# Fitting a nanobody to an F420-dependent enzyme

How do you cover a surface that is part oil and part water? Our site, on a bacterial PPOX class probable F420-dependent enzyme, mixes aromatic rings and small aliphatic groups with amides and charges. A binder has to bury the greasy parts without stranding the polar ones.

Here is the target: MADFEMGTEQREAFLADLHVGVLAIERDGKGPLAVPIWYAYADGDVLISMAADSAKTTLLRRAGRATMTVQDERPPYRYVSVEGPVSIEAYDDVDAYDIEAVAKRYLGDEAGAQYAAANPSWEGTVIARITPERWLTVDYGAG

And here is our starting nanobody: DVQLVESGGGLVQPGGSLRLSCAASESDFSDYDWAWYRQGPGEQRELVAVILKSGTAIYADSVKGRFTISRDNAKNMVYLLMSNLRPEDTAVYYCNRLIAAPWGQGTQVTVSS

Here is the predicted structure of the unmutated complex.
């Protein structure tokens, strides 16, 4: 009985809406790394920018998979968790990811534009792409 | 756990200056972008300034030219130098990573003539 499960359109709309996600990455012999992070949901994939040499990037390359969870902060609670394989791609190779659009969404138009302009080439930035294979969804407001 | 302790607030007259400090218990402090936010009475928290890990600063229009954000990676500190303060700058000021962490208690700035 899945009384609170989201339908496909609902869960995709929830991911596309504005949330700070929690990215969870396996660590060998330890609890997973779990960090809040900005993301974009585009073309059915979760896209996350990060520094090519960051600890997150190193862990993602080793693990090859990750989980991203997003939620409402107020009742009635809703959340979506997706898990799947991760590919790490150069920023310039991912047309679906637009740093300016993402920054404006999280920071507002003025600060977001300044954020994007801070590094014109975004050298040293990679995009982690999670291809969702498994979904866990809850909408406690359903019913 | 990240803990954030803001300090340096107080009561100041219009045109005055204050320097806010933020001590962050963060082992990867230098890898993050940091920001100051503020929240006035009955208002939502708003972004004031950002200091990127590159050292580049970003400011809200309302504070450009009056506020200076900076960071000290050796001490895990973020600073906000506020000059030419106005009554509209009255708020509780909070620091945080640009991508959120638990909020500290904040530091009250009151600008009153």
């Amino acid at each position: 009985m899945a009384d609170f499960e989201m339908g496909t359109e609902q869960r995709e709309a929830f991911l596309a809406d504005l949330h700070v996600g929690v990215l969870a990455i396996e660590r060998d012999g330890k609890g997973p790394l779990a960090v809040p992070i900005w993301y974009a949901y585009a073309d059915g994939d979760v896209l996350i920018s990060m520094a090519a040499d960051s600890a997150k990037t190193t862990l993602l390359r080793r693990a090859g998979r990750a989980t991203m969870t997003v939620q409402d902060e107020r009742p009635p609670y809703r959340y979506v968790s997706v898990e799947g394989p991760v590919s790490i791609e150069a920023y310039d190779d991912v047309d679906a990811y637009d740093i300016e659009a993402v920054a404006k969404r999280y920071l507002g138009d003025e600060a977001g534009a300044q954020y994007a302009a801070a590094n014109p080439s975004w050298e040293g930035t990679v995009i982690a792409r999670i291809t969702p294979e498994r979904w866990l969804t809850v909408d406690y407001g359903a019913g | 756990d990240v803990q954030l302790v803001e300090s340096g607030g107080g009561l100041v007259q219009p045109g005055g200056s204050l320097r806010l400090s933020c001590a962050a218990s963060e082992s990867d402090f230098s890898d993050y972008d940091w920001a100051w936010y503020r929240q006035g009475p009955g208002e939502q928290r708003e972004l004031v300034a950002v200091i990127l890990k590159s050292g580049t600063a970003i400011y809200a229009d309302s504070v450009k030219g009056r506020f200076t954000i900076s960071r000290d990676n050796a001490k895990n500190m973020v600073y906000l130098l506020m000059s030419n303060l106005r009554p509209e700058d009255t708020a509780v000021y909070y620091c945080n990573r640009l991508i959120a962490a638990p909020w500290g208690q904040g530091t009250q700035v009151t600008v009153s003539s």

Every structure and binding effect you will meet is computed, not measured. Numbering runs sequentially along each chain, without an antibody scheme.

## 1. K53F+T56S+I99V

Together, these substitutions leave predicted binding about the same. The binder's F53 reaches target A51, where lysine had no steady contact. Its S56 still only grazes target A118, and its V99 keeps isoleucine's contacts with target P36, I37 and W38. A new contact, then, need not mean a gain. We keep the starting design.

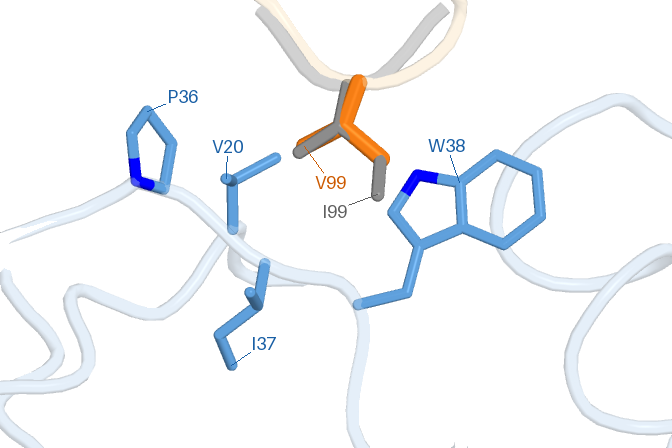
I99V beside target V20, P36, I37 and W38, with the old side chain gray, the new one orange and target residues blue. The close-ups each come from a single predicted structure, whose polar contacts are dashed; the discussion ignores those that don't recur across predictions.

## 2. L52M+T56S+I99V

With this combination, predicted binding is stronger. In CDR2, leucine touched target Y115, while the longer, flexible methionine also reaches A118 and W122. That reach may explain the gain, although this variant alone cannot assign credit. We carry all three substitutions forward.

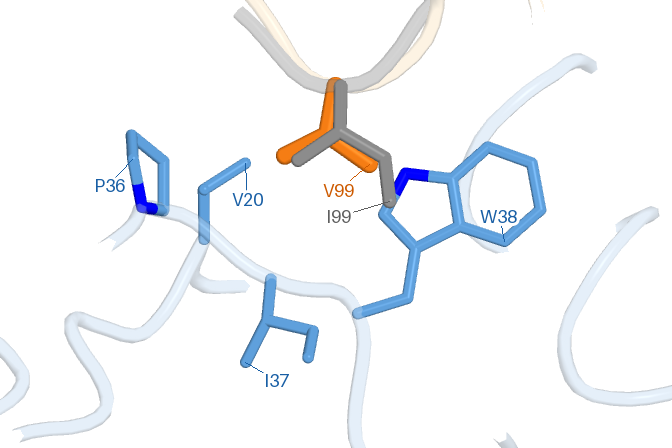
I99V against target P36, I37 and W38.

## 3. Y32V+M52Y+R97G

This variant is far less likely to bind, by the model. It cannot be placed reliably, so we have no new contacts to read. Tyrosine might crowd methionine's space beside target Y115, or the other substitutions might unsettle CDR1 and CDR3. We cannot separate these possibilities, and we keep none of the three.

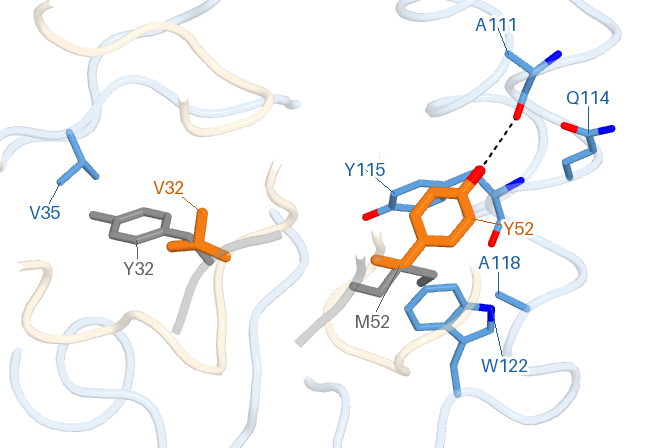
M52Y and Y32V with target V35, Y115, A118 and W122.

## 4. M52L

Restoring leucine alone is predicted to be harmful, and leaves the binding arrangement uncertain. Now we have isolated position 52: methionine contributes to the earlier gain, plausibly through its fit around target Y115. It stays.

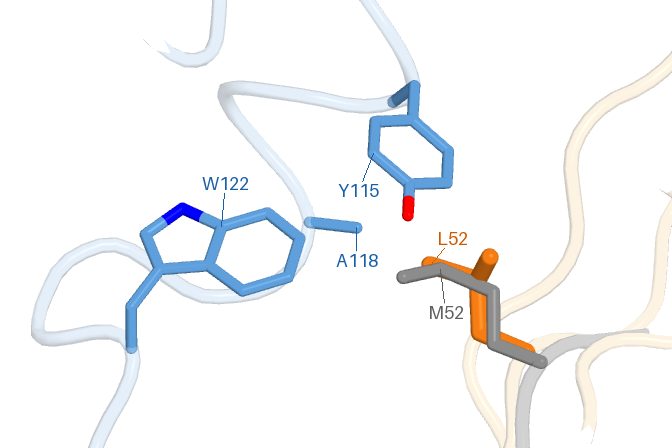
M52L near target Y115, A118 and W122.

## 5. A100P

Proline at this CDR3 position is predicted to be harmless. Alanine only brushed target P36, and proline makes no lasting contact, so little seems to be at stake. With nothing gained, we retain alanine.

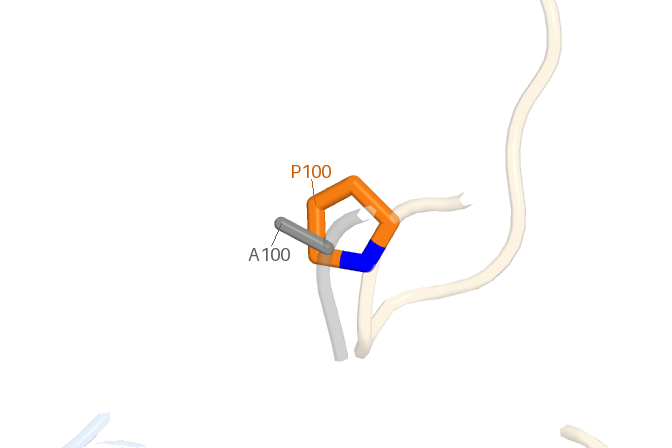
A100P, with no target residue close enough to draw.

## 6. I58P

Here proline makes predicted binding weaker. Isoleucine lay against A111, Q114 and Y115 on a target helix, and its replacement yields no dependable complex. Proline offers less reach and lacks a backbone NH, so it may spoil both the packing and the binder's local shape. We keep isoleucine.

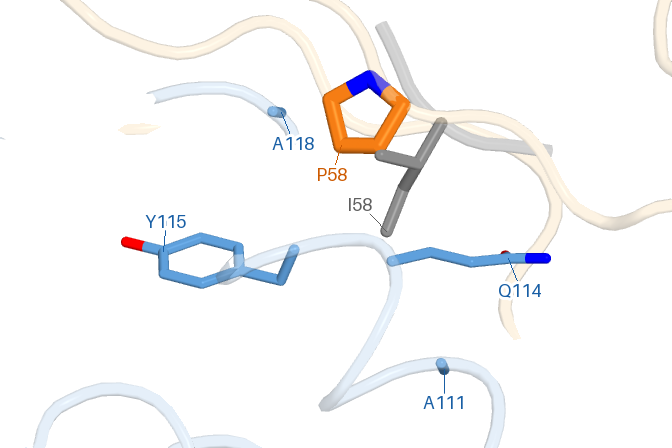
I58P facing target A111, Q114, Y115 and A118.

## 7. K53F

Predicted binding is much stronger with K53F alone. Lysine barely reached target A51, whereas phenylalanine rests against it. The binder's S54 and S56 gain hydrogen bonds to target N119, and its D31 bonds to the backbone of target A55, although its M52 loses target W122.

An uncharged side chain plausibly suits this spot. But remember that the first variant contained K53F without benefit. It differs from this one only in having leucine at 52, so the neighbors appear to work together. This becomes the best design so far.

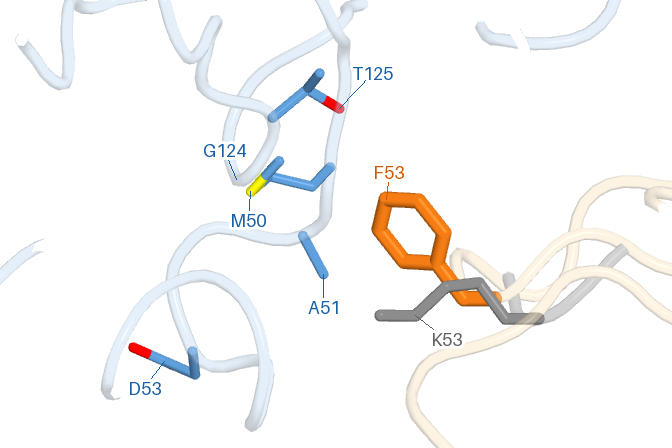
K53F near target M50, A51, G124 and T125.

## 8. D28F+A57W+I58V

These substitutions are predicted to be very harmful. The binder's F28 gains packing on target L33, V35 and A55, while its W57 hardly touches the target. Its V58 trades target Y115 for A118, and its S56 loses its hold on target A118 and N119. Disturbed packing along the helix could be responsible, but no single substitution can be blamed. We discard the set.

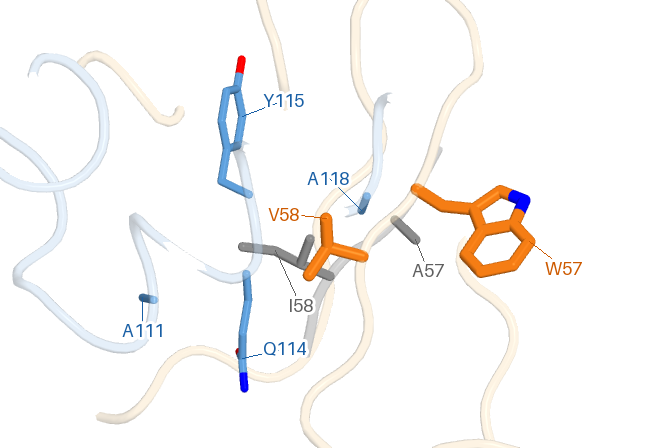
I58V and A57W beside target A111, Q114, Y115 and A118.

## 9. S54W

Tryptophan makes the nanobody far less likely to bind, by the model. Serine formed a hydrogen bond with target N119, and no convincing placement emerges for the variant. The large ring probably does not fit where the small hydroxyl sat. Serine stays.

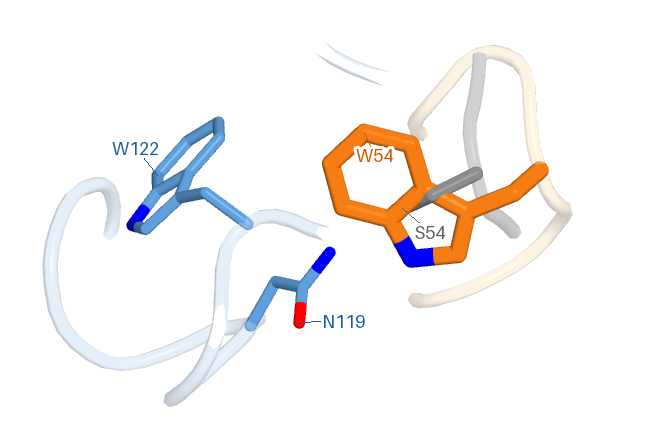
S54W near target N119 and W122.

## 10. M52I

Predicted binding hardly moves with isoleucine. It keeps target Y115 and exchanges A118 for W122, while the binder's serines lose their hydrogen bonds to target N119. Since leucine fared worse than methionine, albeit in an earlier background, shape may matter more than length. We continue with methionine.

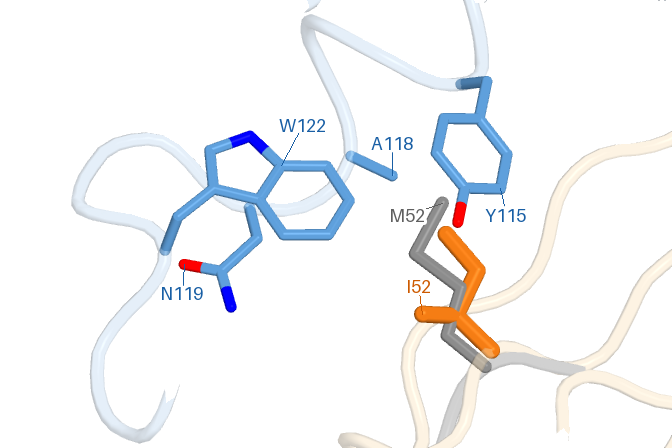
M52I among target Y115, A118, N119 and W122.

## 11. V50G

With glycine here, predicted binding is much weaker. Neither residue touches the target steadily. The binder's hydrogen bonds to target N119 disappear, but we just saw that happen harmlessly, so the contacts do not explain the drop. Perhaps valine supports CDR2, and glycine leaves a cavity or a looser backbone. We keep valine.

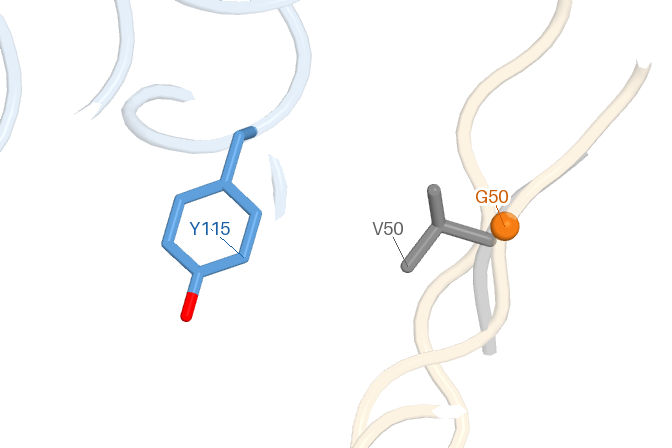
V50G with target Y115.

## 12. F53V

The valine variant is about as likely to bind, by the model, as the best design so far. Packing on target A51 and hydrogen bonds to N119 go, while the binder's D33 and M52 gain packing on target Y115 and W122, respectively. So the benefit of K53F may owe more to removing lysine than to adding a ring. Phenylalanine remains.

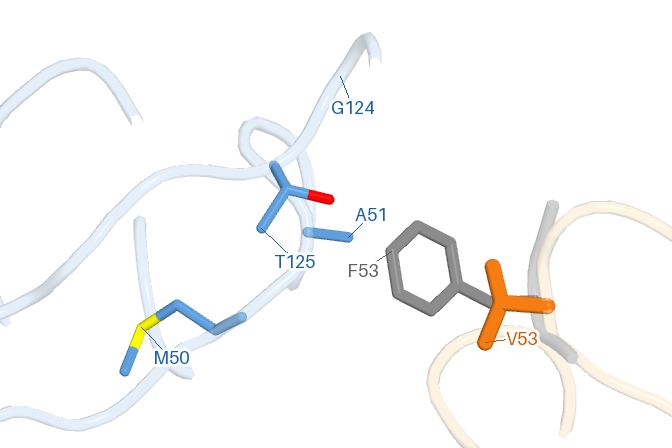
F53V near target M50, A51, G124 and T125.

## 13. S54K

Lysine at 54 is predicted to be harmful. It replaces serine's hydrogen bond to target N119 with a bond to the backbone of target E123. Taken with the tryptophan result, this suggests that the position prefers something small, even when a longer chain finds a partner. We retain serine.

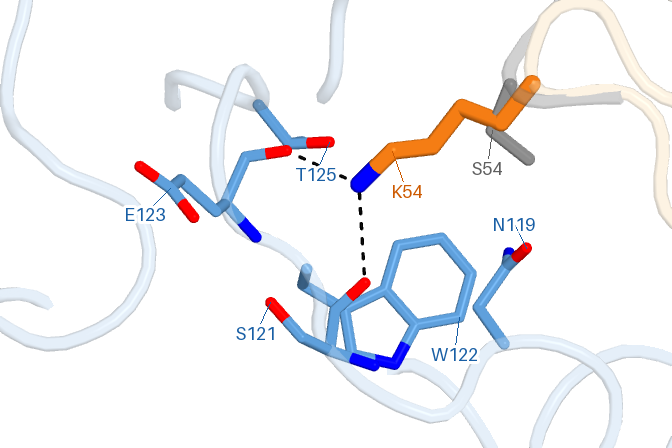
S54K beside target N119, W122 and E123.

## 14. V50L

Leucine leaves predicted binding essentially unchanged. It reaches target Y115, which valine did not steadily do. Compare glycine: aliphatic bulk seems to matter here more than touching the target. Valine stays.

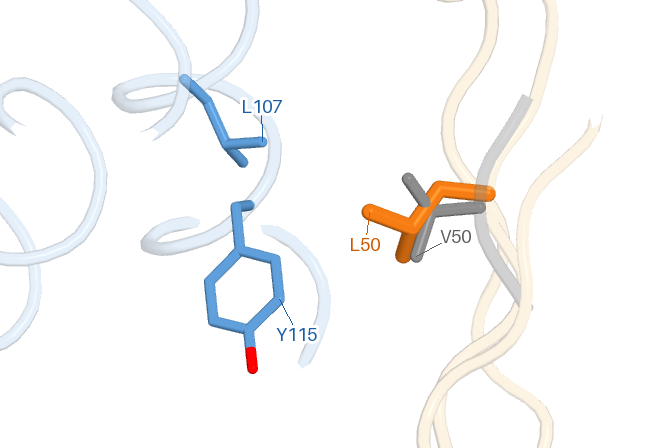
V50L near target L107 and Y115.

## 15. D31S

This CDR1 substitution is predicted to be very helpful. Serine keeps aspartate's packing on target S54 but gives up the hydrogen bond to the backbone of target A55, which the binder's D28 now takes over. The binder's D33 also settles against target Y115, and its M52 shifts from target A118 to N119. A small neutral residue may cost less to bury than a carboxylate and let the loop sit better. We carry it forward.

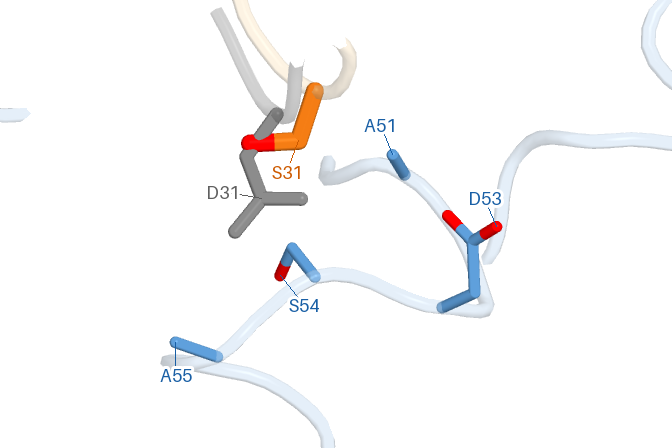
D31S beside target A51, D53, S54 and A55.

## 16. V99Y

Predicted binding is weaker with tyrosine. It holds on to target I37 and W38 but loses P36, and the binder's M52 loses target N119. Valine and isoleucine both covered this stretch of the target, suggesting that a compact, branched side chain fits better than a long ring. We keep valine.

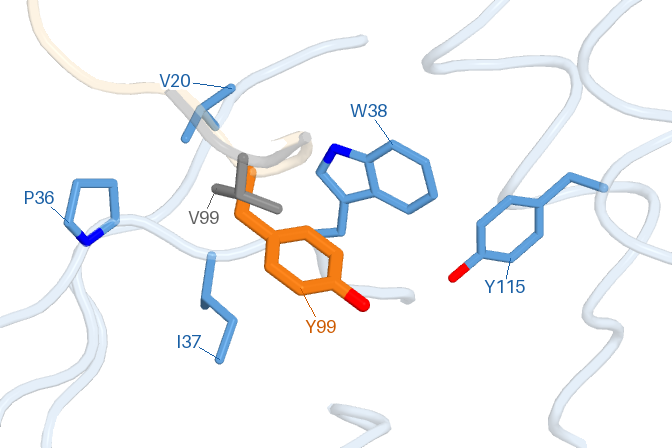
V99Y against target P36, I37 and W38.

## What this target wants

The best design overall is variant 15, which carries D31S+L52M+K53F+T56S+I99V. Its predicted binding is much stronger than the starting nanobody's, and its interface is modelled with confidence.

Here is its sequence: DVQLVESGGGLVQPGGSLRLSCAASESDFSSYDWAWYRQGPGEQRELVAVIMFSGSAIYADSVKGRFTISRDNAKNMVYLLMSNLRPEDTAVYYCNRLVAAPWGQGTQVTVSS

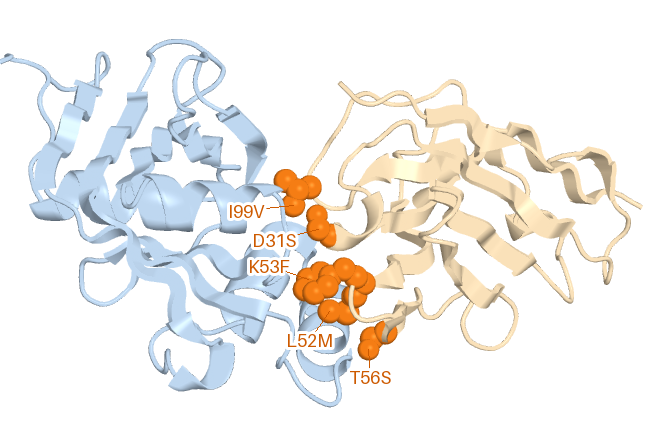
The final complex, with the target pale blue, the binder pale orange and side chains that differ from the start as orange spheres.

So what do the predictions favor? First, hydrophobic cover for target Y115, supplied by the binder's M52, I58 and L98, with its D33 adding a hydrogen bond. In CDR3, L98 also covers target W38 and L107, while valine or isoleucine at binder position 99 fits target P36, I37 and W38. The binder's D33 and L98 were never varied, so their roles rest on modelled contacts alone.

Second, they favor a nonpolar core in CDR2: valine or leucine at 50, methionine or isoleucine at 52, and, alongside M52, phenylalanine or valine at 53 in place of lysine.

Third, they favor small polar residues against the target's loops, with binder S31 facing target S54 and binder S54 facing target N119. The binder's S56 also bonds to N119, though T56S was never tested alone.

They argue against glycine at binder position 50, leucine at 52, bulky residues at 54, proline at 58 and tyrosine at 99. Throughout, the fit of a side chain among its neighbors appears to count for more than simply adding contacts.